Fitting a minibinder to dihydrofolate reductase

The site on this Chitinophagaceae dihydrofolate reductase poses a mixed chemical problem. Its loops and short helices set greasy side chains beside lysines and exposed backbone, so a binder must cover nonpolar surface without stranding polar groups. The starting design, 63 residues long, meets it with two helices.

Target: MNQDAAHLFPFRISAIVAATRGNVIGKDNVMPWHLPADLKYFKQTTWGKPLIMGRKTFESMGGKALPGRPHIVITRQMQWSAPDVEVVHNLSDAFRAAAKYQTSEVFVTGGADIFQQAWAYLQRIYLTRIHADIEGNRYFPHIDPHEWQLIREQYHEADEKNPYAMSFQVWERKR

Starting binder: MRRRKYTKEEQEIIDEILEEIMGILFEKYQKLKSKLSEGDEEKKKKIKAVYFSRLGAVMAYLS

Backbone model:
């Protein structure tokens, strides 16, 4: 963890993401799976806490703010807006916007470009590892075990509604 | 538009139904996309836009 980044904000900056064995997070701006168990985990984990994402990720989720959590959307388009969304134009302004909610934790939810820009600030990664090989063209960065410690993991079997098994992992940046 | 509040148990049932609808939307999108060739980019854009619009309508009601 970058100690300077941790001291700049009164909240933990975390990523939350679902990625395949090959670190695929999307194909053509679509998540190429349907996993209700992961959606439930996402909703429970992020409830009441600000989400930071790029515009394309926001649109890939249906282009409407989810209930119960503030949405802060980063775009270069100066005139873009959406109902119930706070629009910003760079990552620093996204973090400043999140500070207004007096939250303990803020979630960066993608896409690949936003994860890359946020990487140095991340203190935790909530990773759903999808135990499948699925074709895609957007990726999550490698989690280096010399830099990150796995602190929690819960396995979820495939079932009637979830065609792939998955592991809900929490990684924390080493000091 | 006002919404009637649901009990916890009722909301769980509603969310399960909405999740099933999302699964059906996903399956239909994948099937329509698989019928399109590499040269059908405008049609691919159109079916993706319809999929996102319908997904957004469902996801707005998930608790």

All structures and binding effects here come from computation, not measurement. Changes are always in the binder, and each mutant is built on and compared with the baseline, the best design so far.

The first mutant combines Ala57→Glu and Ser63→Leu. Ala57, in the second helix, grazes target Lys64, while Ser63, at the tail, brushes target Lys43, Trp47 and Arg69. The pair is expected to enhance affinity and becomes the baseline. Glu57 forms a salt bridge with Lys64, and Leu63 packs against target Leu39 and Leu66, with a backbone hydrogen bond to Arg69. Either charge pairing or nonpolar burial could outweigh the loss of binder Asp15's salt bridge to Lys43.

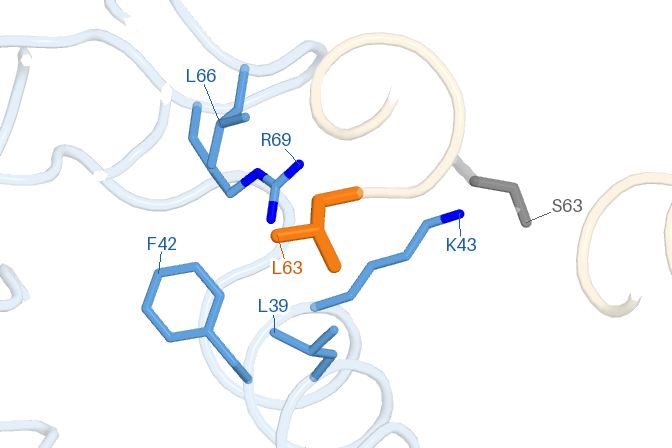
Ser63→Leu near target Leu39, Phe42, Leu66 and Arg69, with the old side chain gray, the new one orange and target residues blue. The close-ups each come from a single predicted structure, whose polar contacts are dashed; the discussion ignores those that don't recur across predictions.

Next come Glu20→Asp and Phe52→Ile. Glu20, in the first helix, has no lasting contact; Phe52, in the second, lies against target Val30, Glu59 and Ser60. The modelled interaction gets stronger, and both changes are kept. Asp20 pairs with target Lys161, Ile52 retains Val30 and Ser60, and binder Tyr51 replaces Tyr29 against Val30. The salt bridge and the repacking are both plausible contributors.

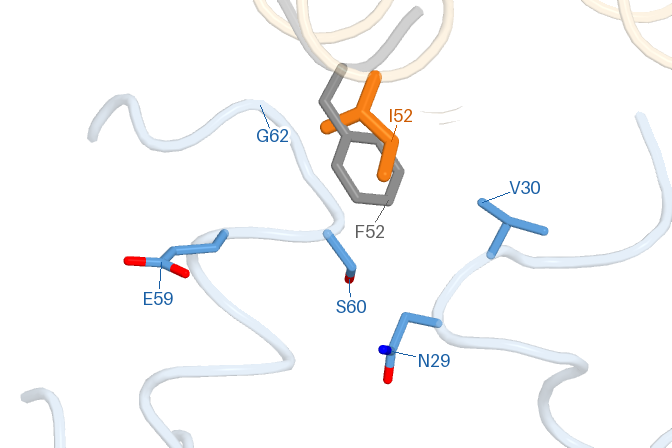
Phe52→Ile beside target Val30, Glu59 and Ser60.

Leu36→Ile and Lys45→Glu alter a loop residue and a second-helix residue, neither in steady contact with the target. Predicted binding is essentially unchanged, so the baseline stays. The replacements also make no lasting contact, which probably explains the indifference.

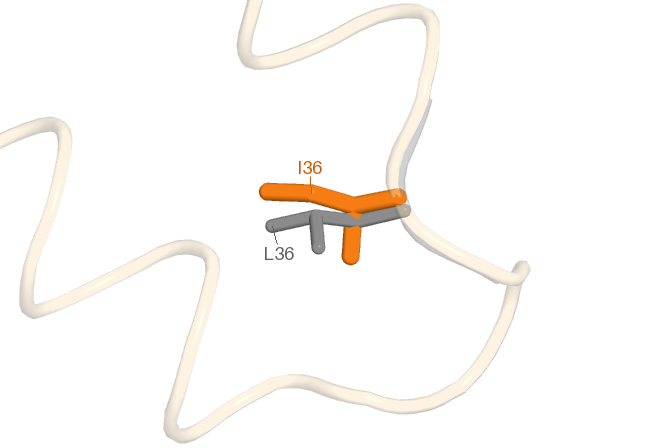
Leu36→Ile, with no target residue near enough to draw.

Glu19→Asp is paired with Tyr51→Phe. Glu19, in the first helix, has a backbone hydrogen bond with target His34, rests on Pro36 and bridges to Lys40; Tyr51 covers target Val30. This mutant is expected to be a far weaker binder and is dropped. No reliable pose emerges, so the shortened acid and the missing hydroxyl both remain suspects.

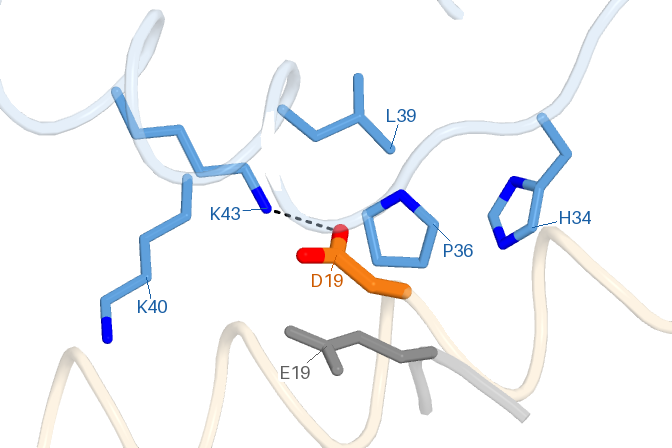
Glu19→Asp near target His34, Pro36 and Lys40.

Glu19→Asp appears again, now with Phe26→Asn. The Phe26 ring, further along the first helix, lies across target Pro32, Trp33 and His34. The combination is predicted to diminish binding sharply, and the binder cannot be placed with confidence. A small amide is probably a poor cover for these rings, although Asp19 may share the blame.

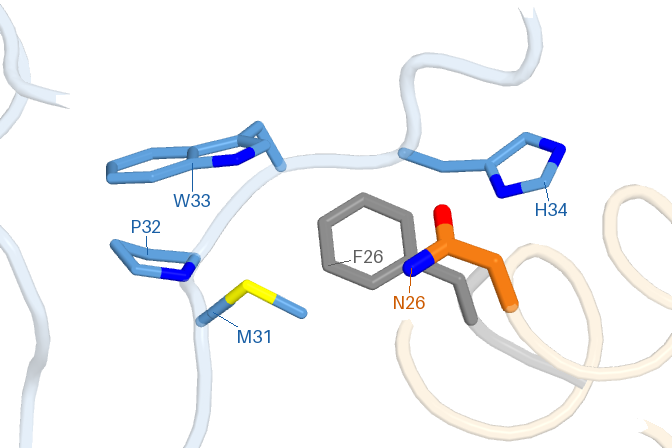
Phe26→Asn facing target Pro32, Trp33 and His34.

Met22→His and Leu32→Val both fall in the first helix, where Met22 touches target Leu39 and Leu32 makes no steady contact. The modelled interaction gets much weaker. His22 packs against and hydrogen-bonds to target His34, while binder Glu19 and Gly23 lose their backbone hydrogen bonds to it. The new bond seems to displace a better arrangement.

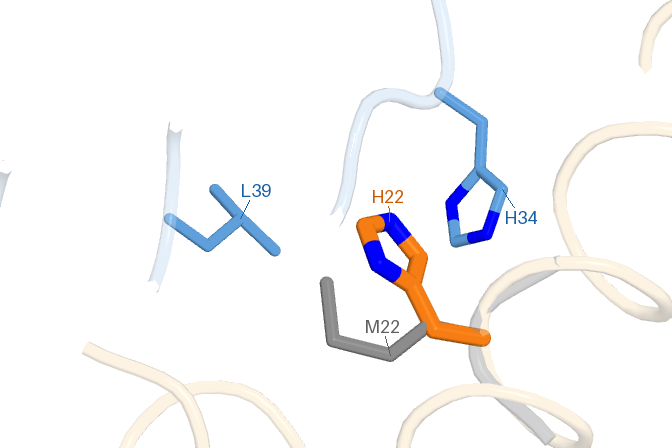
Met22→His beside target His34 and Leu39.

Met22→Leu revisits the contact with target Leu39, together with Ala60→Val, where the second helix meets target Lys64. These changes are predicted to boost binding and join the baseline. Leu22 only skims target His34 and Leu39, Val60 stays against Lys64, and binder Leu55 regains its packing on target Met61, though Ile52 leaves Ser60. Better seating of the second helix may be responsible, but neither change can be credited alone.

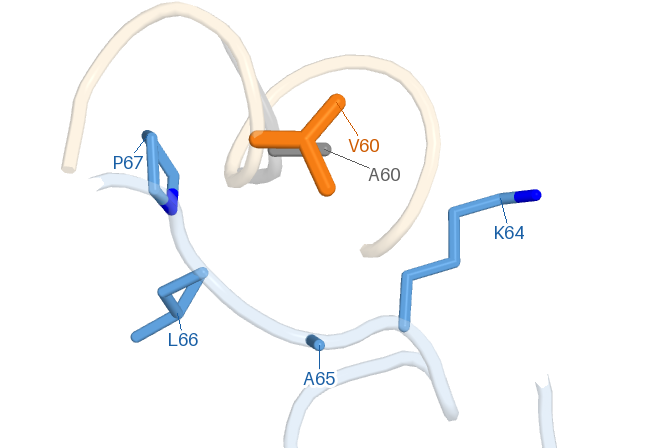
Ala60→Val near target Lys64, Ala65, Leu66 and Pro67.

In the second helix, Ile47→Val trims a residue with no steady contact, and Leu55→Lys replaces one resting on target Met61. The mutant is expected to reduce affinity greatly and yields no dependable pose. A charge pressed against methionine is the likelier cause.

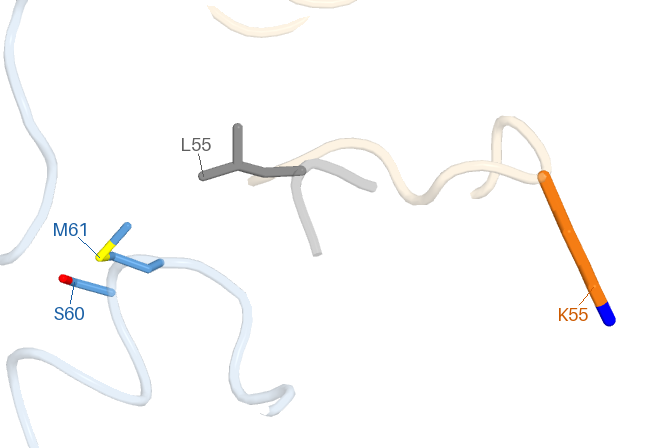
Leu55→Lys, overlaid on the earlier pose, by target Ser60 and Met61.

Gln30→Met and Ser34→Lys change first-helix residues that lack lasting target contacts. Predicted binding falls steeply, and no trustworthy pose remains. The contacts do not explain this result.

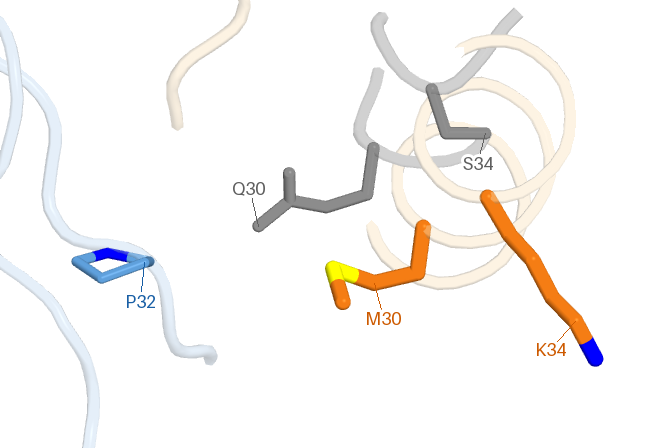
Gln30→Met and Ser34→Lys, shown with target Pro32.

Asp20→Phe and Leu55→Phe put rings in place of the partners of target Lys161 and Met61, respectively. A much weaker binder is expected, with its placement uncertain. Phe20 cannot form a salt bridge, and Phe55 may be too bulky for its spot.

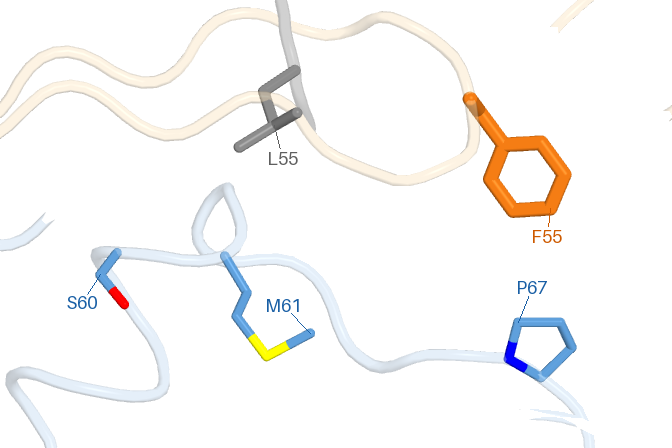
Leu55→Phe, overlaid on the earlier pose, near target Ser60, Met61 and Pro67.

Tyr51→Gly comes with Glu57→Tyr. Tyr51 sits on target Val30, and Glu57 by now only grazes target Lys64. The modelled interaction weakens greatly. Gly51 makes no steady contact, Tyr57 merely brushes target Gly62 and Lys64, and binder Lys48, Leu55 and Val60 lose their packing. Glycine, which removes the ring and favors helices poorly, may loosen this whole face.

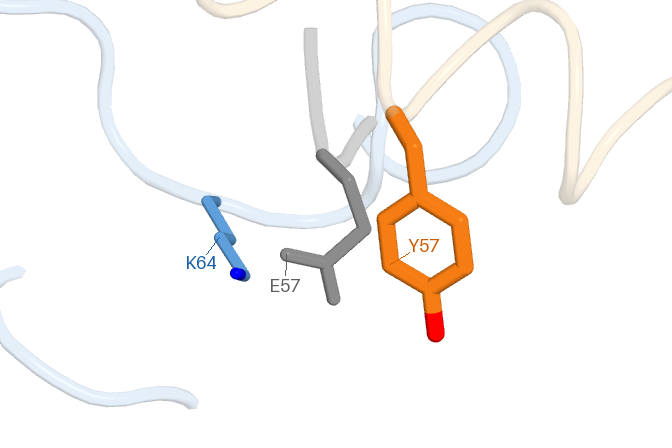
Glu57→Tyr next to target Lys64.

Ile52→Val shortens a side chain touching target Val30, while Leu63→Tyr enlarges one nestled among target Leu39, Phe42 and Leu66. Together they are predicted to diminish binding severely, with no convincing pose. Tyrosine may overfill the nonpolar patch, or valine may fall short of its partner.

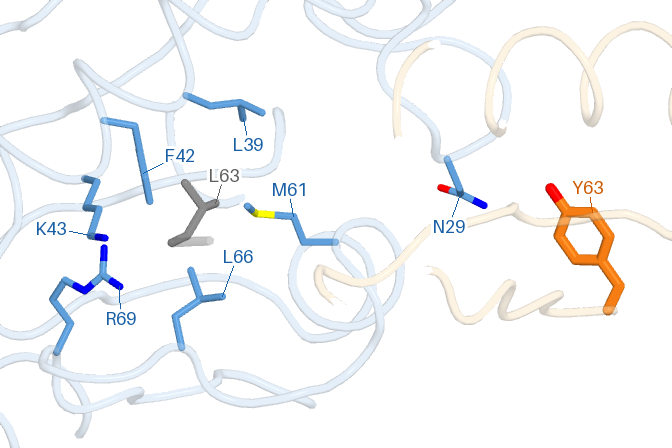
Leu63→Tyr, overlaid on the earlier pose, among target Leu39, Phe42, Leu66 and Arg69.

Phe26→Leu accompanies Gln30→Val. Phe26 spans target Pro32, Trp33 and His34, whereas Gln30 has no steady partner. A large drop in affinity is expected, and the pose is unresolved. As with asparagine, losing the flat ring may be costly, though a β-branched valine could also unsettle the helix.

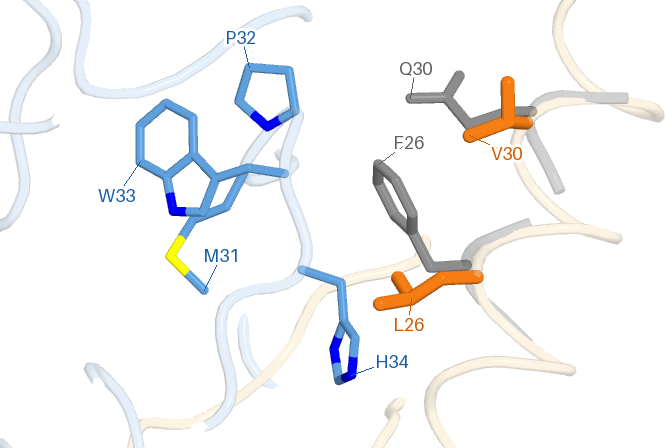
Phe26→Leu and Gln30→Val, overlaid on the earlier pose, near target Pro32, Trp33 and His34.

Gly23→Ser and Tyr51→Met alter a first-helix glycine with a backbone hydrogen bond to target His34 and the ring on target Val30. The result is expected to be a far weaker binder. Ser23 hydrogen-bonds to His34, but binder Glu19 loses its own bond there, and Phe26 slips off target Pro32. Met51 and binder Lys48 both fail to pack on Val30, so either helix could be the trouble.

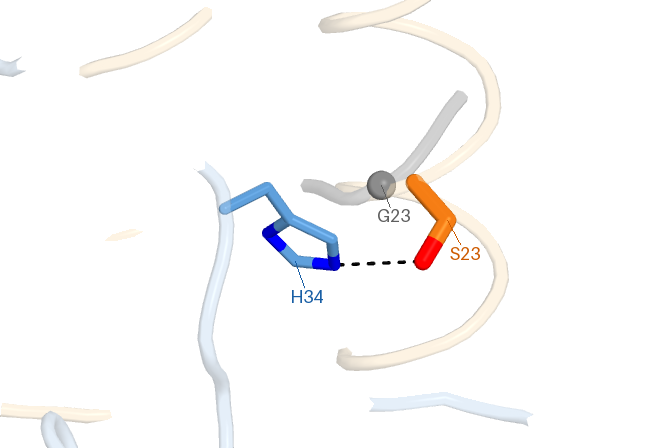
Gly23→Ser beside target His34.

Glu19→Gln and Gly23→His change both residues that make backbone hydrogen bonds with target His34. The modelled interaction becomes far weaker. Gln19 still rests on target Pro36 and His23 packs against His34, but both bonds disappear. A side chain at position 23 plausibly prevents the close approach that glycine allows.

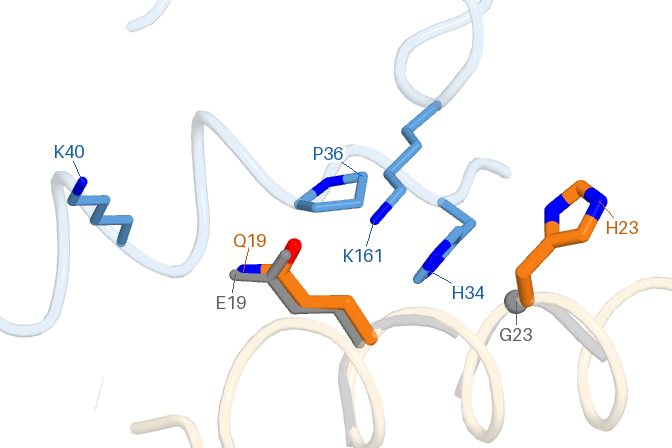
Glu19→Gln and Gly23→His near target His34, Pro36 and Lys40.

Glu19→Asn and Glu57→Val remove the acids that meet target His34 and Pro36 and graze target Lys64, respectively. Expected affinity holds about level, and the baseline is retained. Asn19 preserves the backbone hydrogen bond and the Pro36 contact, and Val57 still skims Lys64. Neither charge appears essential, and shortness alone cannot explain the Asp19 results.

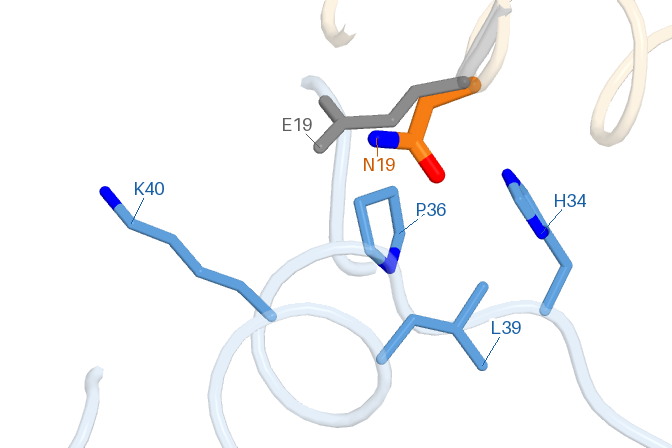
Glu19→Asn near target His34, Pro36 and Lys40.

The best design overall carries Glu20→Asp, Met22→Leu, Phe52→Ile, Ala57→Glu, Ala60→Val and Ser63→Leu. It is expected to be a much stronger binder than the start, and its interface is modelled with confidence.

Final binder: MRRRKYTKEEQEIIDEILEDILGILFEKYQKLKSKLSEGDEEKKKKIKAVYISRLGEVMVYLL

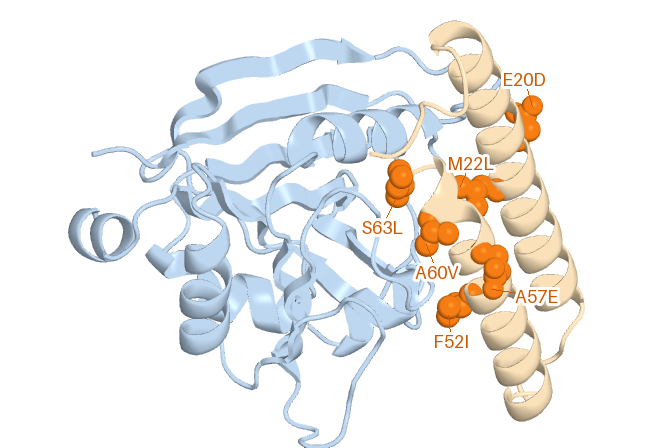
The final complex, with the target pale blue, the binder pale orange and side chains that differ from the start as orange spheres.

The predictions favor a first helix lying close against target His34, with backbone hydrogen bonds from glycine at 23 and glutamate or asparagine at 19. Phenylalanine at 26 covers target Pro32, Trp33 and His34, and acids at 16 and 20 pair with target Lys161. The second helix and tail supply mostly nonpolar packing: Tyr51, Ile52 and Lys48 on target Val30, Leu55 and Met59 on target Met61, Val60 on target Lys64, and Leu63 among target Leu39, Phe42 and Leu66.

Because changes came in pairs, the warnings are inferences. The models disfavor side chains at 23, histidine at 22, aspartate at 19, replacing Phe26 or Tyr51, charge or bulk at 55, and tyrosine at 63. Even positions without steady contacts, such as 30, are not automatically free to vary.